Q: The target is a non-heme iron oxygenase ferredoxin subunit from Acidobacteriota: MGRLIKVANKSDLESGNGLCIEVDGRAIAVFNVNGEYFALDNTCIHRGGPLGEGFVDTVNCTVQCPWHGWIYSLQTGEATFNPGSKVEKFAVLVEGEDIKVEFD

The starting antibody Fv, numbered sequentially along each chain, is: VH: QVQLQESGAEVMKPGASVKISCKATGYTFTSHNMEWMKQRPGGGLEYIGEIVIFLNKGYYNEKFKGKATFTADTSSNTAYMQLSSLTSEDSAVYYCARDDPPIDYWGQGTTLTVSS VL: DIELTQSPATLSVTPGDSVSLSCRASQSVVSRLHWYQQKSHEPPRLLIKYASESVSGIPSRFSGSGSGTDFTLSINSVETEDFGMYFCGQTGGKVVTFGGGTKLEIK

Here is the predicted structure of the unmutated complex.
Amino acid sequence: MGRLIKVANKSDLESGNGLCIEVDGRAIAVFNVNGEYFALDNTCIHRGGPLGEGFVDTVNCTVQCPWHGWIYSLQTGEATFNPGSKVEKFAVLVEGEDIKVEFD
Amino acid sequence: QVQLQESGAEVMKPGASVKISCKATGYTFTSHNMEWMKQRPGGGLEYIGEIVIFLNKGYYNEKFKGKATFTADTSSNTAYMQLSSLTSEDSAVYYCARDDPPIDYWGQGTTLTVSS
Amino acid sequence: DIELTQSPATLSVTPGDSVSLSCRASQSVVSRLHWYQQKSHEPPRLLIKYASESVSGIPSRFSGSGSGTDFTLSINSVETEDFGMYFCGQTGGKVVTFGGGTKLEIK
């Protein structure tokens, strides 16, 4: 049983964009890829760069960290070229205009 | 087992350029960044920068921009650092190291001596 | 750049002693602080990652603690092979930096 926490309105997050929000002292990145929503830990494994500020590839469903270019699957949180490196992925639920993230 | 083998010691004159190699074995070369460090006599470690192998793109400590250039050859699993316009301040031991993260395995070091 | 200050510069001990080495960061690195050992004429070796995480192949007498700006490497019952230099390094910023090192030497 997880907790659902509202993180944004749909109007706040256009396709091809991400945002970063803080939930329970954790930085969470939330992304919109063509109307489908994803949430990852915001902190790049490499040097801690902010994934929510990264470049979103809507074709491959990835985000590239803005600091040193590490690329993560939005679907799994795995680094594309180093799958042993992974950020935590969170479930996303959309209720009306509300984007919510599930926490345990 | 992870192993990084650097090229041998170099003695160079001021104004020259040198290219240090770092051959990687025991892991997938493109799955890890390669880091470069400088250690002067007296023991201090200084970060030069890194190459993100799968992007073939170098990222440099500002202090070393224009001094160091990183390249890699994925066909031979070898990373390179070129140091240009050498001065006596460039005399040091230079290390390559793998970034797991964090930096975990280091090459044996390449001693560079720049003297006239 | 985040500056790392290690203390003491030199620590003289007898084998069997337990010791603590300090590393202080000029700003928070959260837990992105790592410890390295360097023996004479050798490259550094990773001992502890992310402040307190163990590294495979490293003796359990090495442990790390701290977060934010203040970090400690502890060596429980120093052995003769432990003498050498110890460096902290941080990956909490865009640029990696290292401390000046602590020399662990026989008394």

Where do they meet?

A: Mostly at target loops around His46, Arg47, His68 and Phe81, and at the strand carrying Trp70. Binder residues here are marked heavy or light; the rest are the target's. All structures and outcomes are computed, with no experiment behind them.

Q: What happens with heavy asparagine 33 to leucine and light tyrosine 50 to phenylalanine?

A: The mutant ranks far lower than the starting design, and no reliable complex emerges. Heavy Asn33 hydrogen-bonds to His46 and rests against Trp70, while light Tyr50 only grazes Ile45. Leucine's inability to make that bond may matter, though the mutations are not separated.

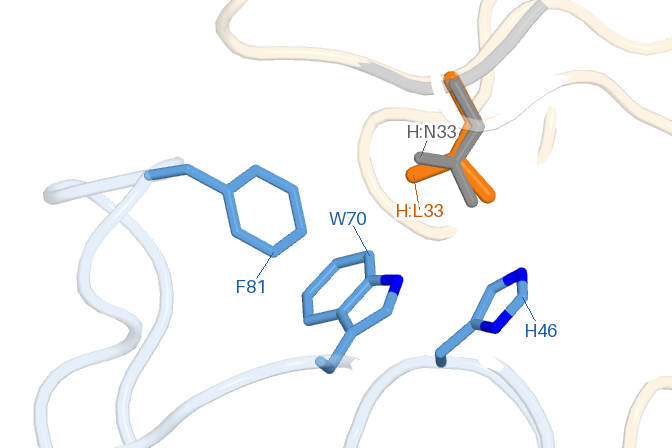
Heavy asparagine 33 to leucine near His46, Trp70 and Phe81, with the old side chain gray, the new one orange and target residues blue. These views use one predicted model apiece and draw its polar contacts as dashes; the text counts only contacts that most of the models share.

Q: And heavy asparagine 33 to aspartate, with light valine 95 to threonine?

A: This outperforms the start in silico and becomes the parent, the design that new mutants build on and are compared with. Heavy Asp33 keeps the His46 bond and adds one to Trp70, plausibly because a carboxylate can accept hydrogen bonds from both rings. Light 95 makes no lasting contact either way, so aspartate is the likelier contributor.

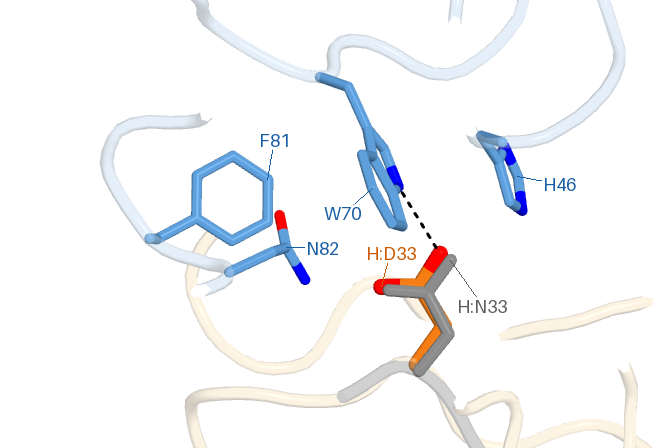
Heavy asparagine 33 to aspartate, with His46, Trp70, Phe81 and Asn82.

Q: Light arginine 32 to leucine, with light lysine 94 to valine?

A: The pair is expected to reduce affinity, so the parent stays. Light Arg32 hydrogen-bonds to the backbone of Cys44, Ile45 and His46, whereas leucine merely brushes that loop. Light Val94 still meets Trp67 but lacks the lysine's backbone bond to His68. A new bond from light Tyr50 to the Ile45 backbone apparently cannot compensate.

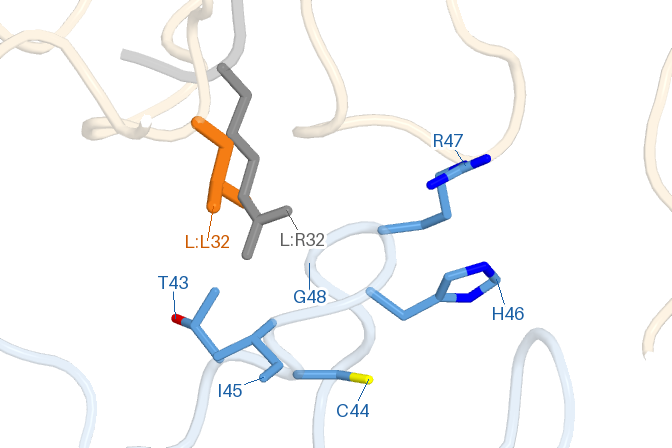
Light arginine 32 to leucine beside the target stretch from Thr43 to Gly48.

Q: What about heavy glutamate 35 to serine, heavy tyrosine 59 to aspartate, light arginine 32 to valine and light glycine 93 to proline?

A: That mutant underperforms badly in silico. Heavy Ser35 gives up the salt bridge to Arg47, light Val32 loses hold of the target loop, and light Thr91 and light Lys94 lose contacts too. Heavy Asp59 gains a hydrogen bond to His68 and light Pro93 settles against Trp67, but the losses around Arg47 probably outweigh them.

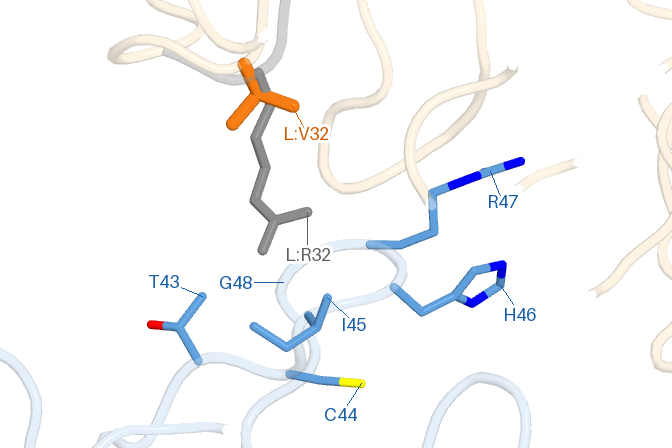
Light arginine 32 to valine, with target residues Thr43 through Gly48.

Q: Heavy histidine 32 to tyrosine, plus heavy leucine 55 to isoleucine?

A: It ranks higher, and both mutations are kept. Where histidine only skims Asn82, heavy Tyr32 lies against Pro83, and aromatic rings often stack well on proline. Heavy Ile55 covers Gly69 as leucine does. The new ring contact may explain the gain, but neither mutation is tested alone.

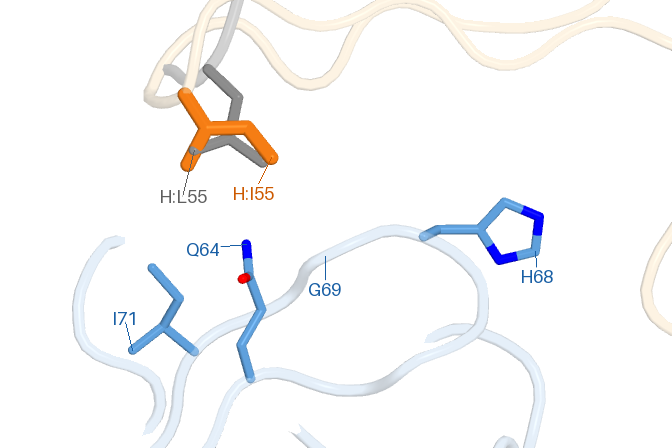
Heavy leucine 55 to isoleucine among Gln64, His68, Gly69 and Ile71.

Q: How does heavy tyrosine 32 to leucine fare with light threonine 91 to isoleucine?

A: A large reduction in affinity is expected. Heavy Leu32 loses Pro83, heavy Ser31 loses its hydrogen bonds to Phe81 and Asn82, and heavy Val52 leaves Phe81. Light Ile91 still meets Arg47, and light Gly93 gains a backbone bond there, so the trouble seems to lie around the Phe81 loop.

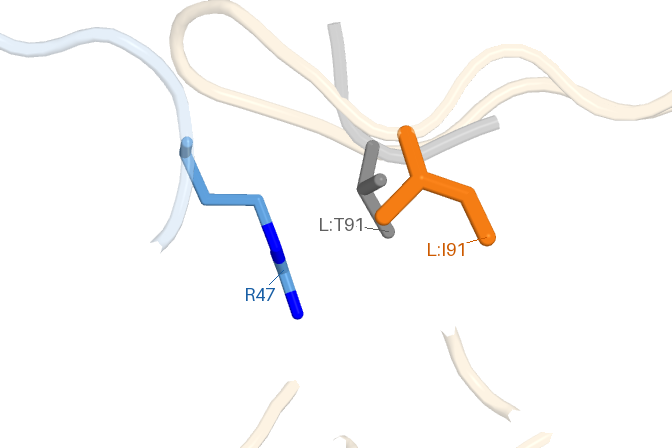
Light threonine 91 to isoleucine next to Arg47.

Q: Heavy glutamate 50 to leucine, with heavy tyrosine 59 to phenylalanine?

A: This ranks below the parent. Leucine cannot reproduce heavy Glu50's hydrogen bond to His46 or its salt bridge to Arg47. Heavy Phe59 stays against His68 but, lacking a hydroxyl, drops the bond to its backbone. Light Lys94 loses its His68 bond as well. Either mutation could be responsible.

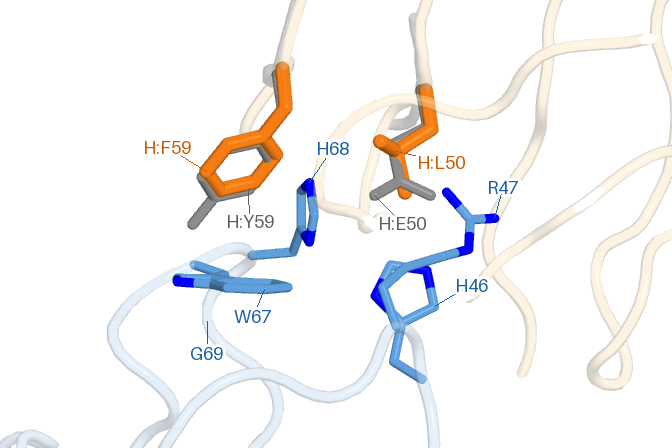
Heavy tyrosine 59 to phenylalanine and heavy glutamate 50 to leucine, with His46, Arg47, Trp67, His68 and Gly69.

Q: Take heavy threonine 30 to serine, heavy phenylalanine 54 to serine, heavy tyrosine 59 to aspartate and light valine 96 to isoleucine.

A: The mutant ranks much lower. Heavy 30 still grazes Phe81, and light 96 still meets Arg47. Heavy Ser54 touches Phe81 with far less surface than a ring offers, and heavy Asp59 bonds to His68 itself in place of its backbone. Heavy Val52 and heavy Tyr32 lose Phe81 and Pro83 respectively, suggesting that this flank loosens.

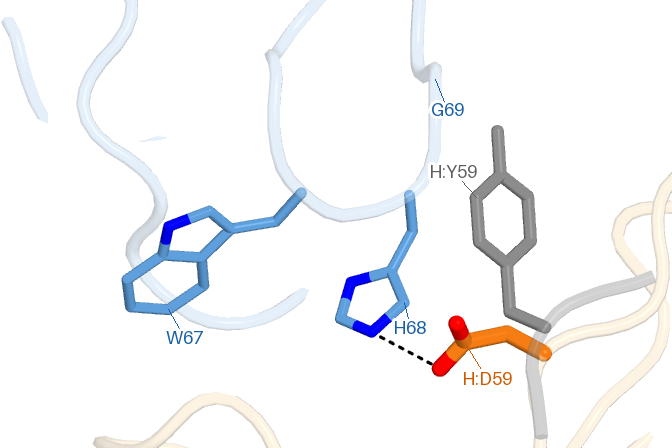
Heavy tyrosine 59 to aspartate, with Trp67, His68 and Gly69.

Q: What does heavy isoleucine 53 to proline do alone?

A: It underperforms the parent in silico. Neither side chain engages the target, so the effect is presumably indirect, through the shape of CDR-H2. Heavy Ile55 leaves Gly69, while heavy Glu50, heavy Tyr59 and heavy Pro101 gain contacts. These shifts do not clearly explain the result.

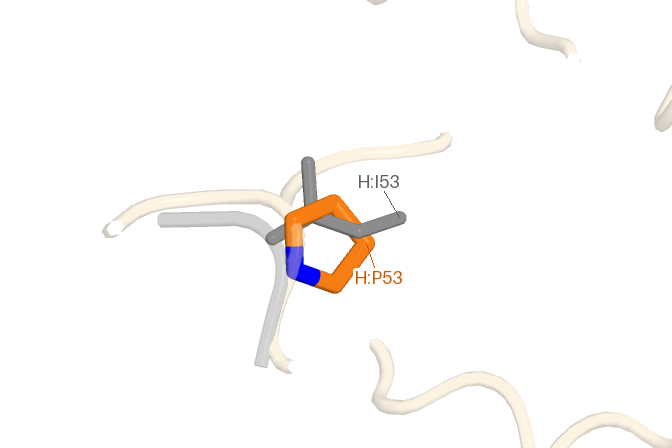
Heavy isoleucine 53 to proline, with no target residue near enough to draw.

Q: Heavy aspartate 33 to leucine, with light threonine 91 to valine?

A: It ranks far lower, and the model cannot place the binder with confidence. Leucine cannot hydrogen-bond to His46 or Trp70, and valine removes a hydroxyl beside Arg47. Both mutants with heavy Leu33 lack a dependable complex, which suggests a need for polarity there, although each carries another mutation.

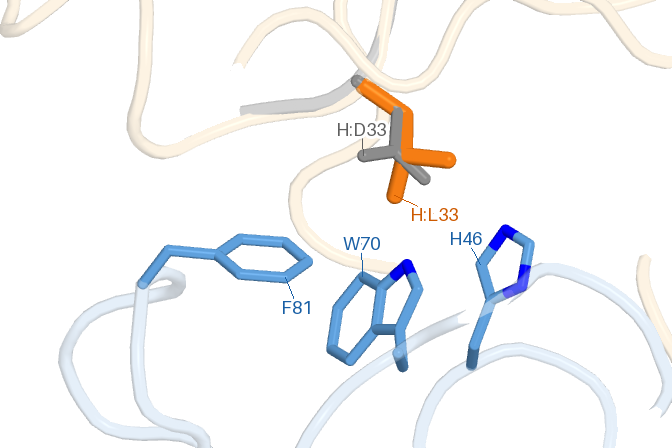
Heavy aspartate 33 to leucine, overlaid on the parent's pose, with His46, Trp70 and Phe81.

Q: And heavy isoleucine 55 to valine, with heavy tyrosine 59 to glutamine?

A: Affinity is expected to fall sharply. The shorter heavy Val55 leaves Gly69 and only skims Gln64 and Ile71. Heavy Gln59 touches His68 without bonding to its backbone. Both may weaken the grip on this stretch.

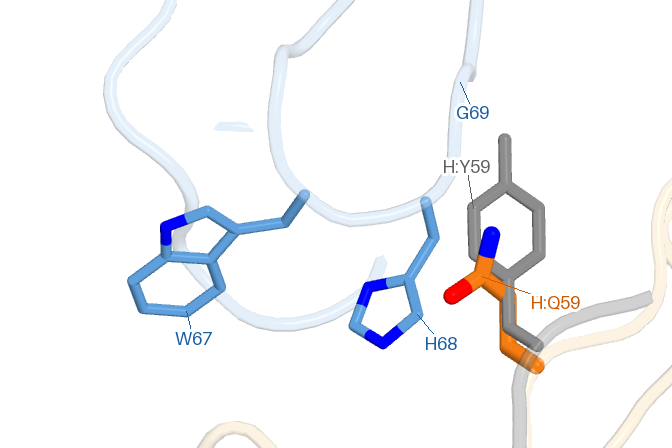
Heavy tyrosine 59 to glutamine near Trp67, His68 and Gly69.

Q: Light glycine 92 to asparagine, by itself?

A: That is expected to enhance affinity, and it joins the parent. Light 92 has only slight contact with Arg47 before and after, but neighboring light Gly93 gains a backbone-to-backbone hydrogen bond with it. Replacing a flexible glycine may steady CDR-L3 in a suitable shape.

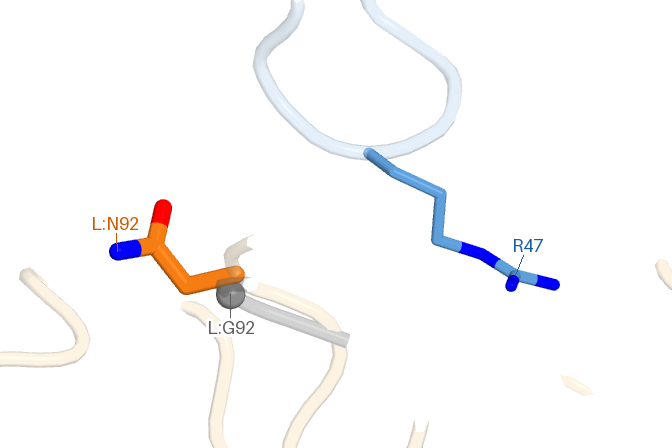
Light glycine 92 to asparagine beside Arg47.

Q: What of heavy tyrosine 32 to phenylalanine, heavy isoleucine 55 to methionine, light arginine 32 to leucine and light valine 96 to glutamate?

A: This set underperforms by a wide margin in silico, giving no trustworthy arrangement to inspect. In the parent, these positions meet Pro83, Gly69, the Cys44 to His46 backbone and Arg47, respectively. Losing light Arg32 is a plausible cause, and an acid near Arg47 does not rescue the mutant, but blame cannot be assigned.

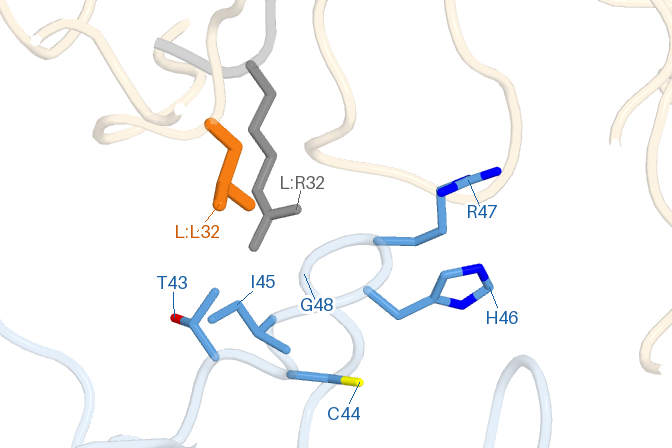
Light arginine 32 to leucine, shown with Thr43 through Gly48 of the target.

Q: Heavy serine 31 to histidine, heavy isoleucine 53 to proline, heavy glycine 58 to alanine and light valine 55 to leucine?

A: Together they rank higher and are all carried forward. Heavy His31 trades serine's bond to the Phe81 backbone for ring contact with Phe81 and Pro83, keeping its own backbone bond to Asn82. The other mutated residues stay off the target. Heavy Glu50 gains His68 and heavy Tyr59 gains Trp67, while heavy Tyr47 loses a bond to Arg47. Since the proline ranks lower alone, its companions may offset it or change its effect.

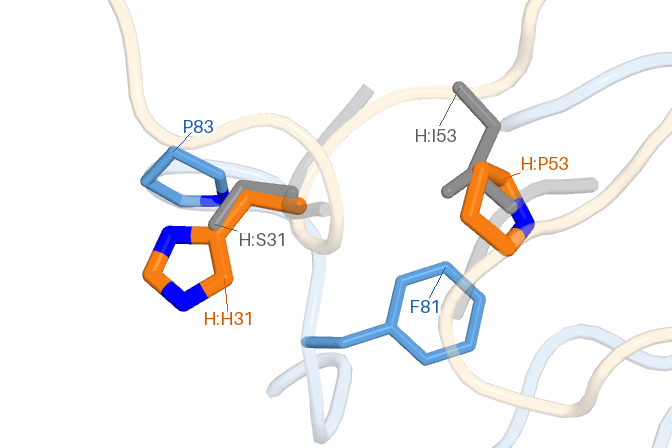
Heavy serine 31 to histidine and heavy isoleucine 53 to proline, with Phe81 and Pro83.

Q: And heavy tyrosine 32 to glutamine?

A: It ranks lower, leaving the parent unchanged. Glutamine loses Pro83 and only brushes Asn82, and heavy His31 slips off Phe81. This lone mutation suggests that the tyrosine both covers the proline and supports its neighbor.

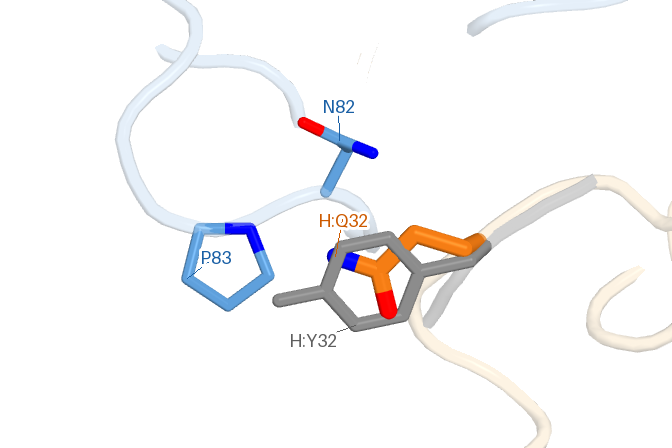
Heavy tyrosine 32 to glutamine, with Asn82 and Pro83.

Q: Which design is best overall?

A: The parent that gains heavy His31, which ranks far above the start and has a confidently predicted interface: VH: QVQLQESGAEVMKPGASVKISCKATGYTFTHYDMEWMKQRPGGGLEYIGEIVPFINKAYYNEKFKGKATFTADTSSNTAYMQLSSLTSEDSAVYYCARDDPPIDYWGQGTTLTVSS VL: DIELTQSPATLSVTPGDSVSLSCRASQSVVSRLHWYQQKSHEPPRLLIKYASESLSGIPSRFSGSGSGTDFTLSINSVETEDFGMYFCGQTNGKTVTFGGGTKLEIK

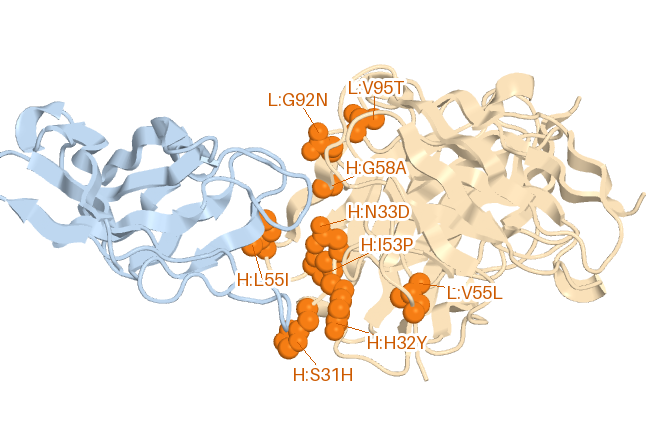
The whole final complex, with the target pale blue, the binder pale orange and side chains that differ from the start as orange spheres.

Q: So what does this target want from a binder?

A: The predictions favor acids around His46, Arg47 and Trp70, supplied by heavy Asp33, Glu35, Glu50 and Asp99, with light Arg32 donating hydrogen bonds to the Cys44 to His46 backbone. Light Thr91 and Val96 flank Arg47, and light Asn92 appears to help the adjacent backbone bond to it.

Around that polar center, they favor rings at heavy 31, 32 and 54 against Phe81 and Pro83, heavy Ile55 over Gly69, and heavy Tyr59 and light Lys94 beside Trp67 and His68. They argue against aliphatic replacements at heavy 33, heavy 50 or light 32, and against giving up either tyrosine, at heavy 32 or 59. Of these warnings, only the one at heavy 32 is backed by a mutation made alone.